Biochemist: What surface does this antibody Fv cover on its target, a Bacillus aspartyl-phosphate phosphatase of the Spo0E family?

The target sequence: MLMAKLNDLIENKKLKLVELVKKHGFSHTKVLHLSQEIDKLINKYMIIKKEPYNSRVQSEQIHKINKENNLII

The starting Fv: VH: EVHLLESGGNLVQPGGSLRLSCAASGFIIDLAGMSWVRQAPGKGLEWVSGVHSLNDGTDYADAVKGRFTITRDNSKNTLYLQMNSLRAEDTAIYYCAKSEILGSFDGFDSWGQGTLVTVSS VL: DIQMTQSPSSLSASVGDRVTITCQASQDIKDDLAWYQQKPGKAPELRIYDADTLHTGVPSRFSGSGSGTDFTFTISSLQPEDIATYYCQQDYNAPWTFGPGTKVDIK

This is the structural model for those sequences.
Amino acid sequence: MLMAKLNDLIENKKLKLVELVKKHGFSHTKVLHLSQEIDKLINKYMIIKKEPYNSRVQSEQIHKINKENNLII
Amino acid sequence: EVHLLESGGNLVQPGGSLRLSCAASGFIIDLAGMSWVRQAPGKGLEWVSGVHSLNDGTDYADAVKGRFTITRDNSKNTLYLQMNSLRAEDTAIYYCAKSEILGSFDGFDSWGQGTLVTVSS
Amino acid sequence: DIQMTQSPSSLSASVGDRVTITCQASQDIKDDLAWYQQKPGKAPELRIYDADTLHTGVPSRFSGSGSGTDFTFTISSLQPEDIATYYCQQDYNAPWTFGPGTKVDIK
């Protein structure tokens, strides 16, 4: 849910950036601000994507430790 | 669904201070451009202040520079306007407004119902 | 700062009439112009952005045109629910200035 909404937001803003560049040129402050906003959103997306993976890896490590310590029957 | 609710409008004497709040729901306030727009009784709309998405800076109308401060509390999903050194000409309904970016991705596409500030002696 | 003017300041028309409002900017703003409708006692609502693009859910009787400094807002067939004050707003550069408004009424 959150990842899909964030991805949709990023893609919509990329489409708007193309439009703004066409209308205003690369040097307009609106183009700069939107480009910087997109970069920050992509960074948030990558951080969120890694957080679930890191938690899963930690859970798998805990499971392996428990299996070794708690009897494999 | 996007919803904006302003509060904190009151009667205050000239030279006084007031803080307005705008509680947002249905979107993440840090990901939007947010502005305050005011309307004096019987007059038109006047943009007051705005903050860019992702905390990328603030802008102020000349009439309020040095007296008003816009801030955003992302943990409460709330926009604030601190108004100091209030003058009679600051009397207005103050609206909270949302844009995709500050100043013109799709205009101000969502507005609150406003909160009345009256500066009178 | 970019100054915005509107014409006329007010008008009255009959249901079904074509209504035209103009807006002028003090400098070239490309198509960075929005139109808002404000009904009495209510907050403004976005109708048109980027000079000619209808906001989602806006009836097709509303339209906008123009670029540069001269812009037009049109209601092709005025309806009773269109009684409001209409504002243009430039969003080319801060401060994001509004026009003085045009009051539209029914005869």
């Amino acid at each position: 849910m959150l990842m899909a909404k964030l991805n949709d937001l990023i893609e919509n803003k990329k489409l708007k950036l193309v439009e703004l560049v066409k209308k205003h040129g690369f040097s307009h402050t609106k183009v700069l601000h939107l480009s910087q906003e997109i970069d920050k959103l992509i960074n948030k997306y990558m951080i969120i994507k890694k957080e679930p993976y890191n938690s899963r890896v930690q859970s798998e490590q805990i499971h392996k430790i428990n299996k070794e310590n708690n009897l494999i029957i | 669904e996007v919803h904006l609710l302003e509060s904190g409008g009151n009667l205050v004497q000239p030279g006084g201070s007031l803080r307005l709040s705008c509680a947002a729901s249905g979107f993440i306030i840090d990901l939007a451009g947010m502005s305050w727009v005011r309307q004096a009784p019987g007059k038109g709309l006047e943009w007051v202040s705005g903050v860019h998405s992702l905390n990328d800076g603030t802008d102020y109308a000349d009439a309020v520079k040095g007296r008003f401060t816009i801030t955003r509390d992302n943990s409460k999903n709330t926009l604030y306007l601190q108004m100091n050194s209030l003058r009679a000409e600051d009397t207005a309904i103050y609206y909270c407004a949302k844009s995709e970016i500050l100043g013109s991705f799709d205009g101000f596409d969502s507005w609150g119902q406003g909160t009345l500030v009256t500066v009178s002696s | 700062d970019i100054q915005m003017t509107q014409s006329p300041s007010s008008l009255s028309a009959s249901v079904g009439d074509r209504v035209t409002i103009t807006c002028q900017a003090s400098q070239d703003i490309k198509d960075d112009l929005a139109w808002y409708q404000q009904k009495p006692g209510k907050a403004p609502e976005l109708r048109i952005y980027d000079a000619d693009t209808l906001h989602t859910g806006v009836p097709s009787r509303f339209s906008g045109s123009g670029s540069g400094t001269d812009f037009t807002f049109t209601i092709s067939s005025l309806q009773p629910e269109d009684i409001a004050t209409y504002y243009c707003q430039q969003d080319y550069n801060a401060p994001w200035t509004f026009g003085p408004g045009t009051k539209v009424d029914i005869k």

Structural biologist: A mostly helical face rich in lysine and histidine. All structures and outcomes here are computed predictions, with no binding measurements behind them. Numbering runs sequentially along each chain; antibody residues are marked VH or VL, and unmarked ones belong to the target.

Biochemist: Take VH Leu31Ile with VL Asp31Asn. The leucine grazes target Leu9, Glu37 and Leu41; the aspartate forms a salt bridge with Lys23.

Structural biologist: Predicted affinity is about level, so the starting Fv remains our baseline, the best design so far. VL Asn31 hydrogen-bonds to Lys23, perhaps replacing the ion pair, while VH Asp56 loses its bridge to Lys40.

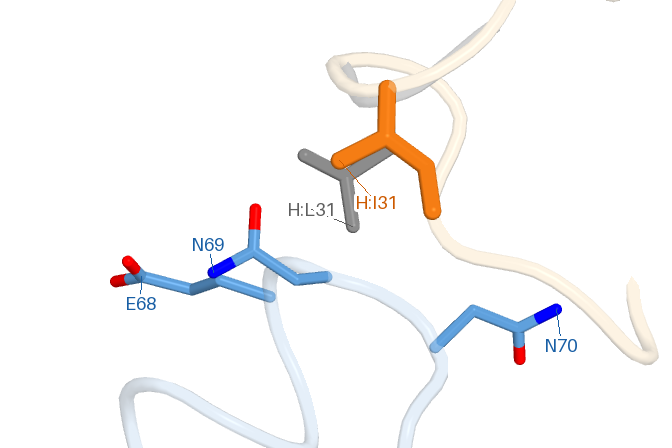
VH Leu31Ile near target Glu68, Asn69 and Asn70, with the old side chain gray and overlaid on the new pose, the new one orange and the target blue. Dashes in these pictures mark polar contacts in a single prediction; some don't hold up in repeat predictions, and the text doesn't count them.

Biochemist: And VH Ser53Glu/Glu100Val? The serine hydrogen-bonds to target Glu37, and the glutamate brushes Lys13.

Structural biologist: Predicted affinity decreases. No reliable pose emerges, though a new carboxylate beside Glu37 could be repelled.

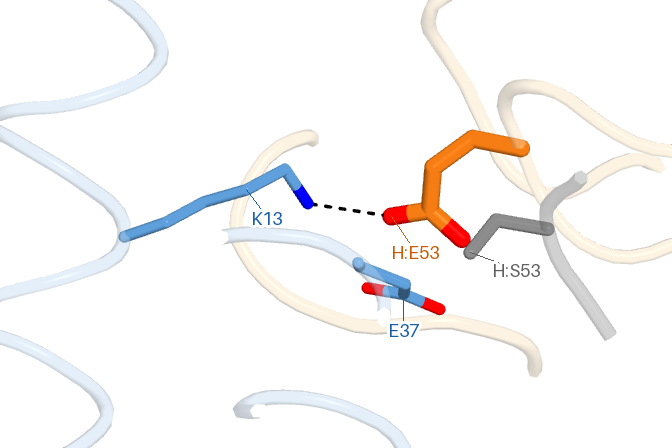
VH Ser53Glu with target Lys13 and Glu37.

Biochemist: What about VH Gly103Asn with VL Asp31Lys/Asp32His/Asp50Tyr? The glycine lacks stable contacts; the aspartates pair with target Lys16, Lys23 and Lys30.

Structural biologist: The calculation disfavors it and leaves the pose uncertain. Removing acids that face lysines probably hurts, but no single mutation can be blamed.

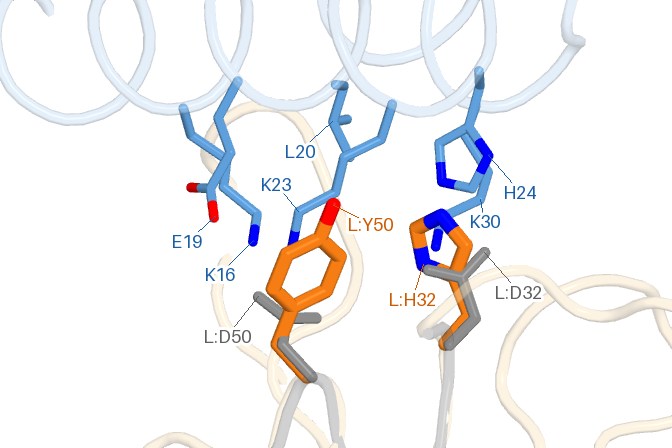
VL Asp32His/Asp50Tyr, overlaid on the earlier pose, near target Lys16, Lys23, His24 and Lys30.

Biochemist: Next, VH Asp56Glu with VL Asp31Asn/Asp91Gly/Tyr92Val. The old residues meet target Lys40, Lys23, Lys30 and the His24–His28 pair, respectively.

Structural biologist: That design is predicted to bind more weakly. Its placement is unclear; losing the tyrosine ring or loosening the loop with glycine might contribute.

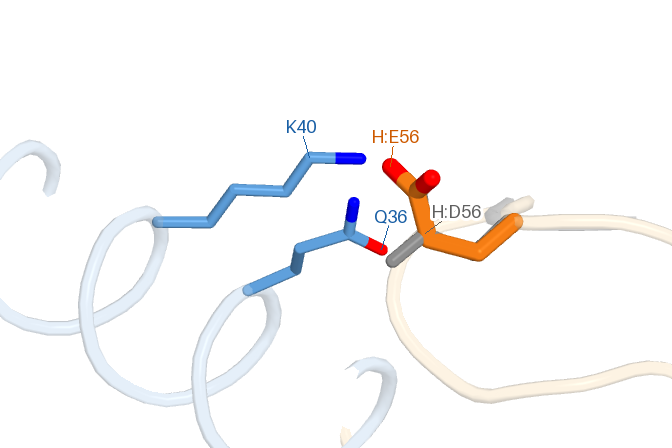
VH Asp56Glu, overlaid on the earlier pose, near target Gln36 and Lys40.

Biochemist: How does VH Ile28Thr fare? That CDR-H1 isoleucine has no consistent partner.

Structural biologist: The prediction hardly moves, and the baseline stands. Threonine finds no partner either, although VL Asp50 no longer lies near the like-charged Glu19.

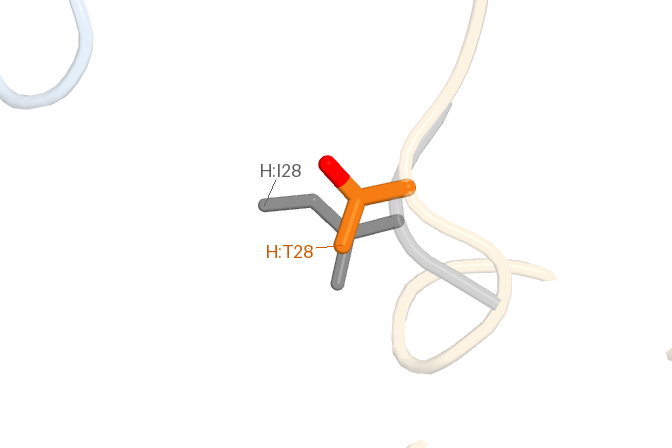
VH Ile28Thr, with no target residue close enough to draw.

Biochemist: And VH Phe105Gly with VL Asp31Pro? The phenylalanine skims target Lys16, while the aspartate pairs with Lys23.

Structural biologist: Computed affinity decreases, with no dependable pose. Glycine adds flexibility and proline restricts the backbone, so either could distort its loop.

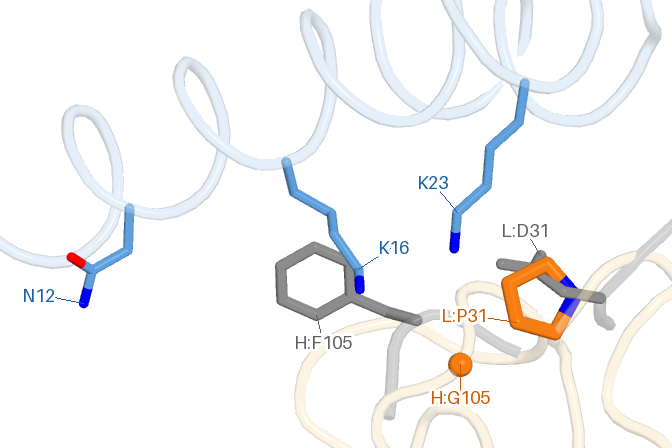
VH Phe105Gly and VL Asp31Pro with target Asn12, Lys16 and Lys23.

Biochemist: What if only that Lys23 partner changes, through VL Asp31Ser?

Structural biologist: Predicted affinity increases, making this the baseline. Serine hydrogen-bonds to Lys23, and VH Ile28 now rests against Asn70. A small polar group may fit better, but asparagine also bonded to Lys23, so that bond alone cannot explain the gain.

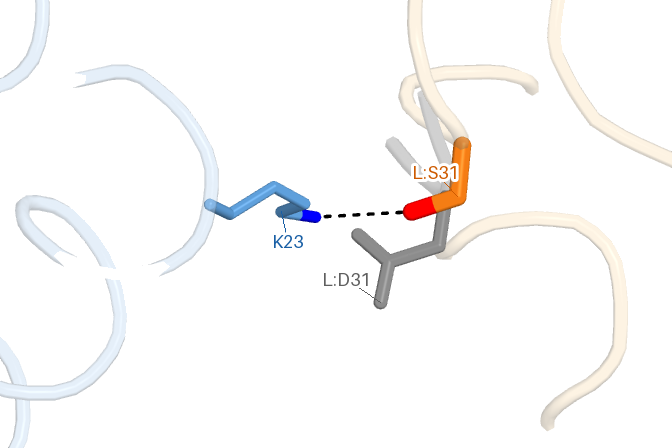
VL Asp31Ser beside target Lys23.

Biochemist: Consider VL Tyr92Pro, in CDR-L3. Tyrosine lies against target His24 and His28, with a backbone hydrogen bond to the latter.

Structural biologist: It is disfavored by the calculation. The pose is unresolved, but proline lacks both an aromatic ring and a backbone NH, and either might matter.

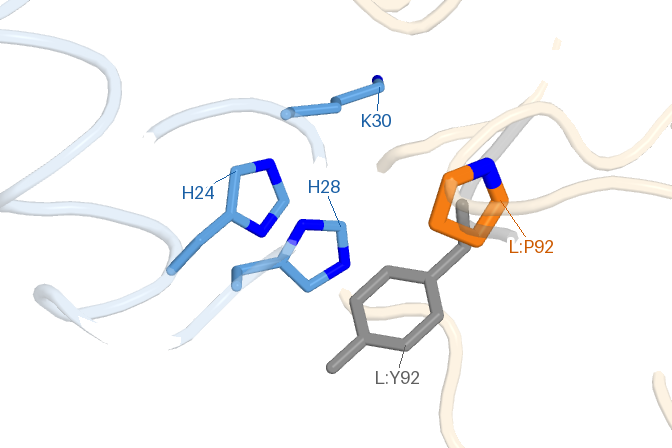
VL Tyr92Pro, overlaid on the earlier pose, near target His24, His28 and Lys30.

Biochemist: What of VL Asp50Gln/Asp91Gln? These aspartates form salt bridges with target Lys23 and Lys30, respectively.

Structural biologist: Predicted affinity decreases sharply, and no trustworthy pose remains. Glutamine can still hydrogen-bond, which suggests that charge matters at one or both sites.

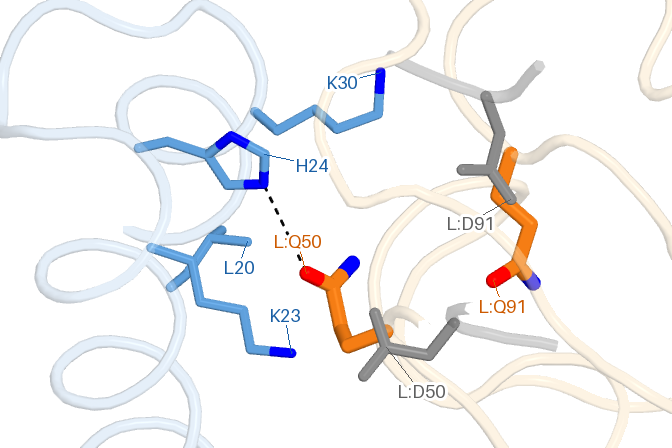
VL Asp50Gln/Asp91Gln with target Leu20, Lys23, His24 and Lys30.

Biochemist: And VL Asp32Lys? This CDR-L1 aspartate bridges target Lys23 and Lys30 and hydrogen-bonds to His24.

Structural biologist: The design is predicted to bind far more weakly. Its contacts are uncertain, but a positive charge between two lysines is probably repelled.

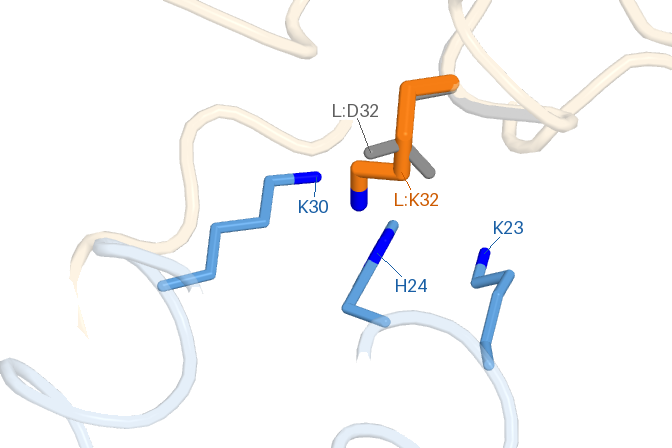
VL Asp32Lys, overlaid on the earlier pose, near target Lys23, His24 and Lys30.

Biochemist: How about VH Ser53Ala/Gly103Tyr? Serine hydrogen-bonds to target Glu37; the CDR-H3 glycine makes no lasting contact.

Structural biologist: The calculation favors the pair, and both join the baseline. Alanine sits against Glu37, tyrosine has no stable partner, and VH Leu54 loses its packing with Lys40. These contacts don't explain the gain.

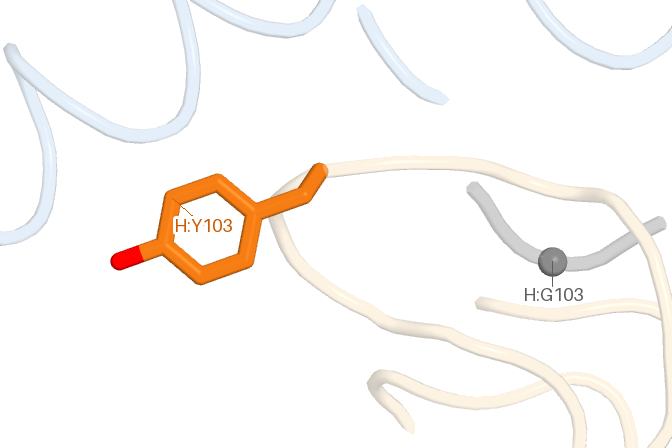
VH Gly103Tyr, with the old binder overlaid on the new pose and no target residue close enough to draw.

Biochemist: Now VH Leu31Ile alone, where leucine lightly contacts target Leu9 and Leu41?

Structural biologist: There is a large decrease in predicted affinity. Isoleucine meets Asn69, VH Ile101 and VH Phe105 reach Lys16 and Leu20, and VH Ala53 leaves Glu37. Branching near the backbone may shift the fit, though the same mutation was tolerated earlier in different company.

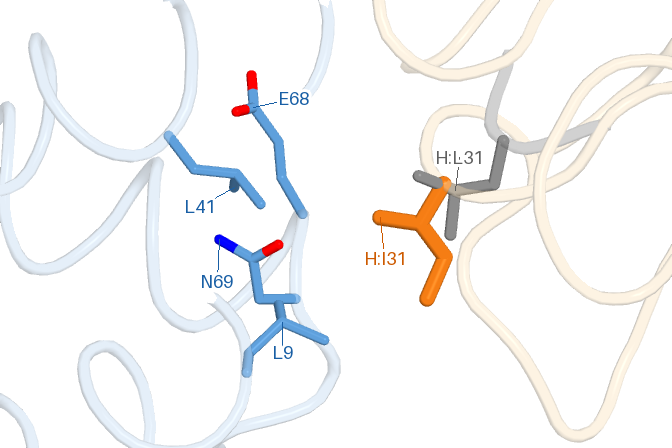
VH Leu31Ile with target Leu9, Leu41, Glu68 and Asn69.

Biochemist: Then VH His52Arg with VL Tyr92Glu? The histidine leans on target His33, the tyrosine on His24 and His28.

Structural biologist: The calculation strongly disfavors this and settles on no clear pose. Flexible charged chains may substitute poorly for rings against those histidines.

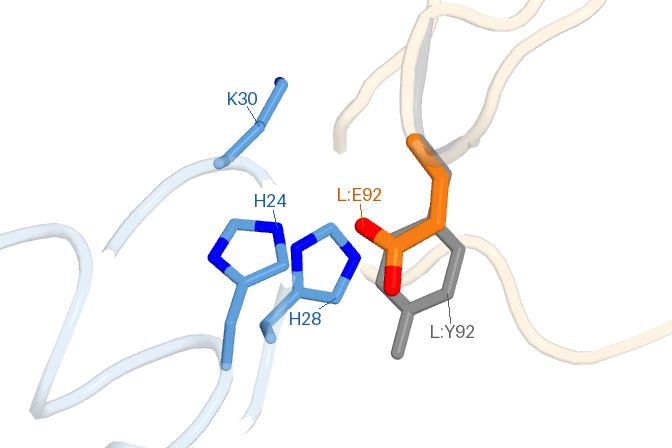
VL Tyr92Glu, overlaid on the earlier pose, near target His24, His28 and Lys30.

Biochemist: And VH Ile28Thr/His52Trp? The isoleucine currently lacks a steady partner; the CDR-H2 histidine contacts target His33.

Structural biologist: This is predicted to bind more tightly and becomes the baseline. Tryptophan covers Thr29 and His33, while threonine hydrogen-bonds to the backbone of Asn70, Leu71 and Ile72. VH Leu31 also reaches Leu71, and VH Asn55 bonds to Gln36. Threonine alone changed little earlier, hinting at the larger ring or a joint effect.

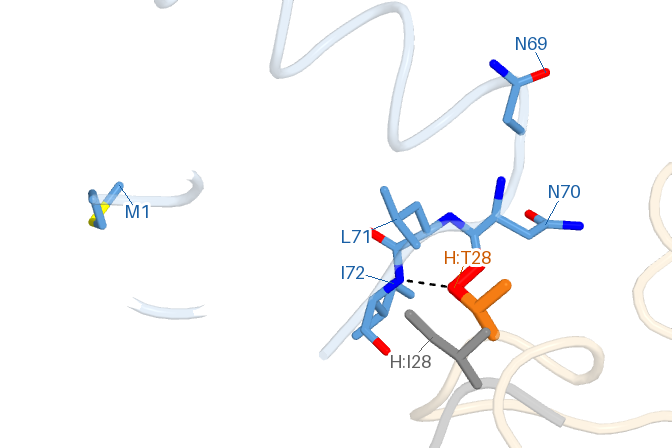
VH Ile28Thr with target Asn70, Leu71 and Ile72.

Biochemist: What about VH Trp52Thr/Leu102Asn? Tryptophan spans target Thr29 and His33; leucine touches Asn12 and has a backbone hydrogen bond with Lys13.

Structural biologist: Modelled affinity decreases. Asparagine keeps the Lys13 bond and adds one to Asn12, but threonine reaches only His33, and VH Asn55 loses its Gln36 bond. The missing ring is a plausible cause.

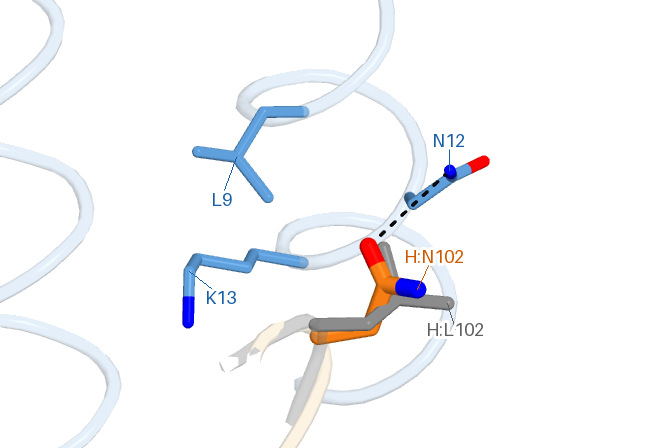
VH Leu102Asn with target Leu9, Asn12 and Lys13.

Biochemist: And VH Leu102Gln alone, at that same CDR-H3 site beside Asn12 and Lys13?

Structural biologist: Predicted affinity increases, so glutamine enters the baseline. It hydrogen-bonds to Asn12, as does VH Tyr103, although the Lys13 bond goes. An amide seems to suit this polar patch.

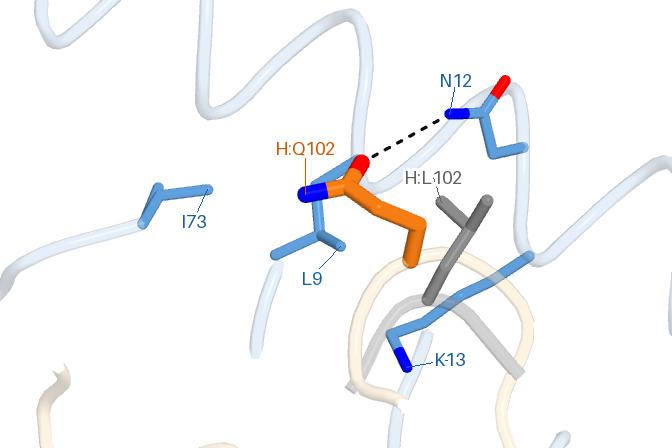
VH Leu102Gln with target Leu9, Asn12, Lys13 and Ile73.

Biochemist: Take VH Asn55Ser/Ser99Lys/Phe105Ile with VL Trp96Phe. The asparagine hydrogen-bonds to target His33 and Gln36, VH Phe105 contacts Leu20 and Lys30, and the others have no regular partners.

Structural biologist: The set is favored by the calculation and carried forward. Of the new residues, only serine even grazes the target. VH Trp52 gains Lys30 and VH Ser104 gains Lys16, while VH Gln102 switches to a backbone bond with Asn12 and VH Tyr103 loses its bond there. The loops may settle differently, but no mutation can be singled out.

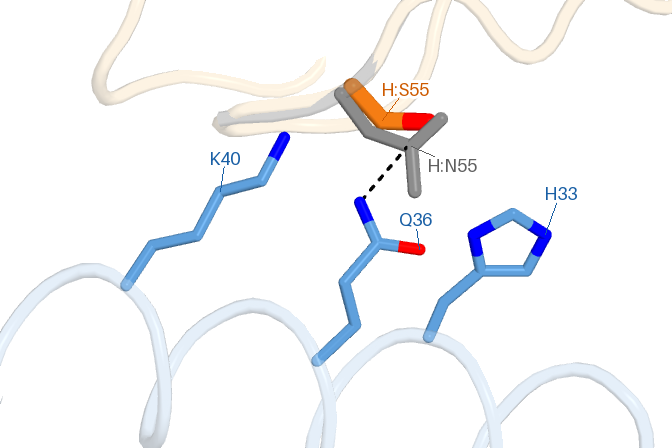
VH Asn55Ser with target His33, Gln36 and Lys40.

Biochemist: And VL Tyr92Asp, replacing the ring against target His24 and His28?

Structural biologist: Predicted affinity is essentially unchanged, so tyrosine stays. Aspartate keeps the backbone bond to His28 and adds another hydrogen bond there, while VL Asn93 loses its own. Polar contact can apparently stand in for the ring.

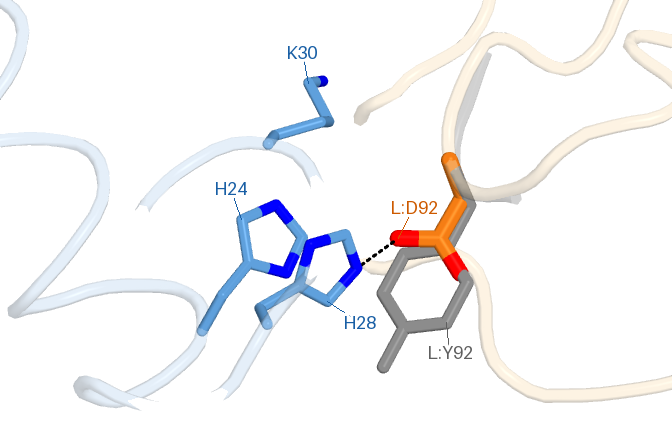
VL Tyr92Asp with target His24, His28 and Lys30.

Biochemist: Which design is best overall?

Structural biologist: The one carrying VH Ile28Thr/His52Trp/Ser53Ala/Asn55Ser/Ser99Lys/Leu102Gln/Gly103Tyr/Phe105Ile and VL Asp31Ser/Trp96Phe. It has a confidently modelled interface and is predicted to bind far more tightly than the start.

Its sequence: VH: EVHLLESGGNLVQPGGSLRLSCAASGFTIDLAGMSWVRQAPGKGLEWVSGVWALSDGTDYADAVKGRFTITRDNSKNTLYLQMNSLRAEDTAIYYCAKKEIQYSIDGFDSWGQGTLVTVSS VL: DIQMTQSPSSLSASVGDRVTITCQASQDIKSDLAWYQQKPGKAPELRIYDADTLHTGVPSRFSGSGSGTDFTFTISSLQPEDIATYYCQQDYNAPFTFGPGTKVDIK

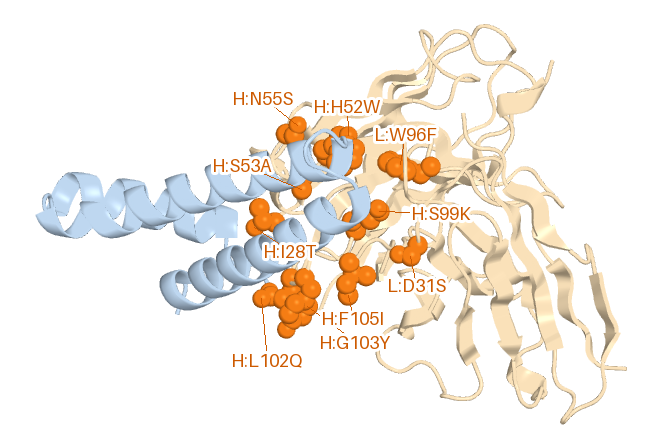
The final complex, target pale blue and binder pale orange, with mutated side chains as orange spheres.

Biochemist: So what does this target want from a binder?

Structural biologist: The predictions favor acids facing its lysines: VL Asp32 between Lys23 and Lys30, VL Asp50 at Lys16 and Lys23, and VL Asp91 and VH Asp106 at Lys30. Small, neutral VL Ser31 suits the neighboring site.

They also favor VH Trp52 against Thr29, Lys30 and His33, and VL Tyr92, or an aspartate there, beside His28. Polar VH Gln102 meets Asn12, VH Thr28 meets Leu71, and nonpolar VH Ala53 and VH Leu54 cover Glu37, Lys40 and Leu41.

They argue against lysine at VL 32, neutralizing VL 50 and 91 together, proline at VL 92 and, depending on context, isoleucine at VH 31. An acid facing Glu37 is also suspect, though it appears only alongside another mutation.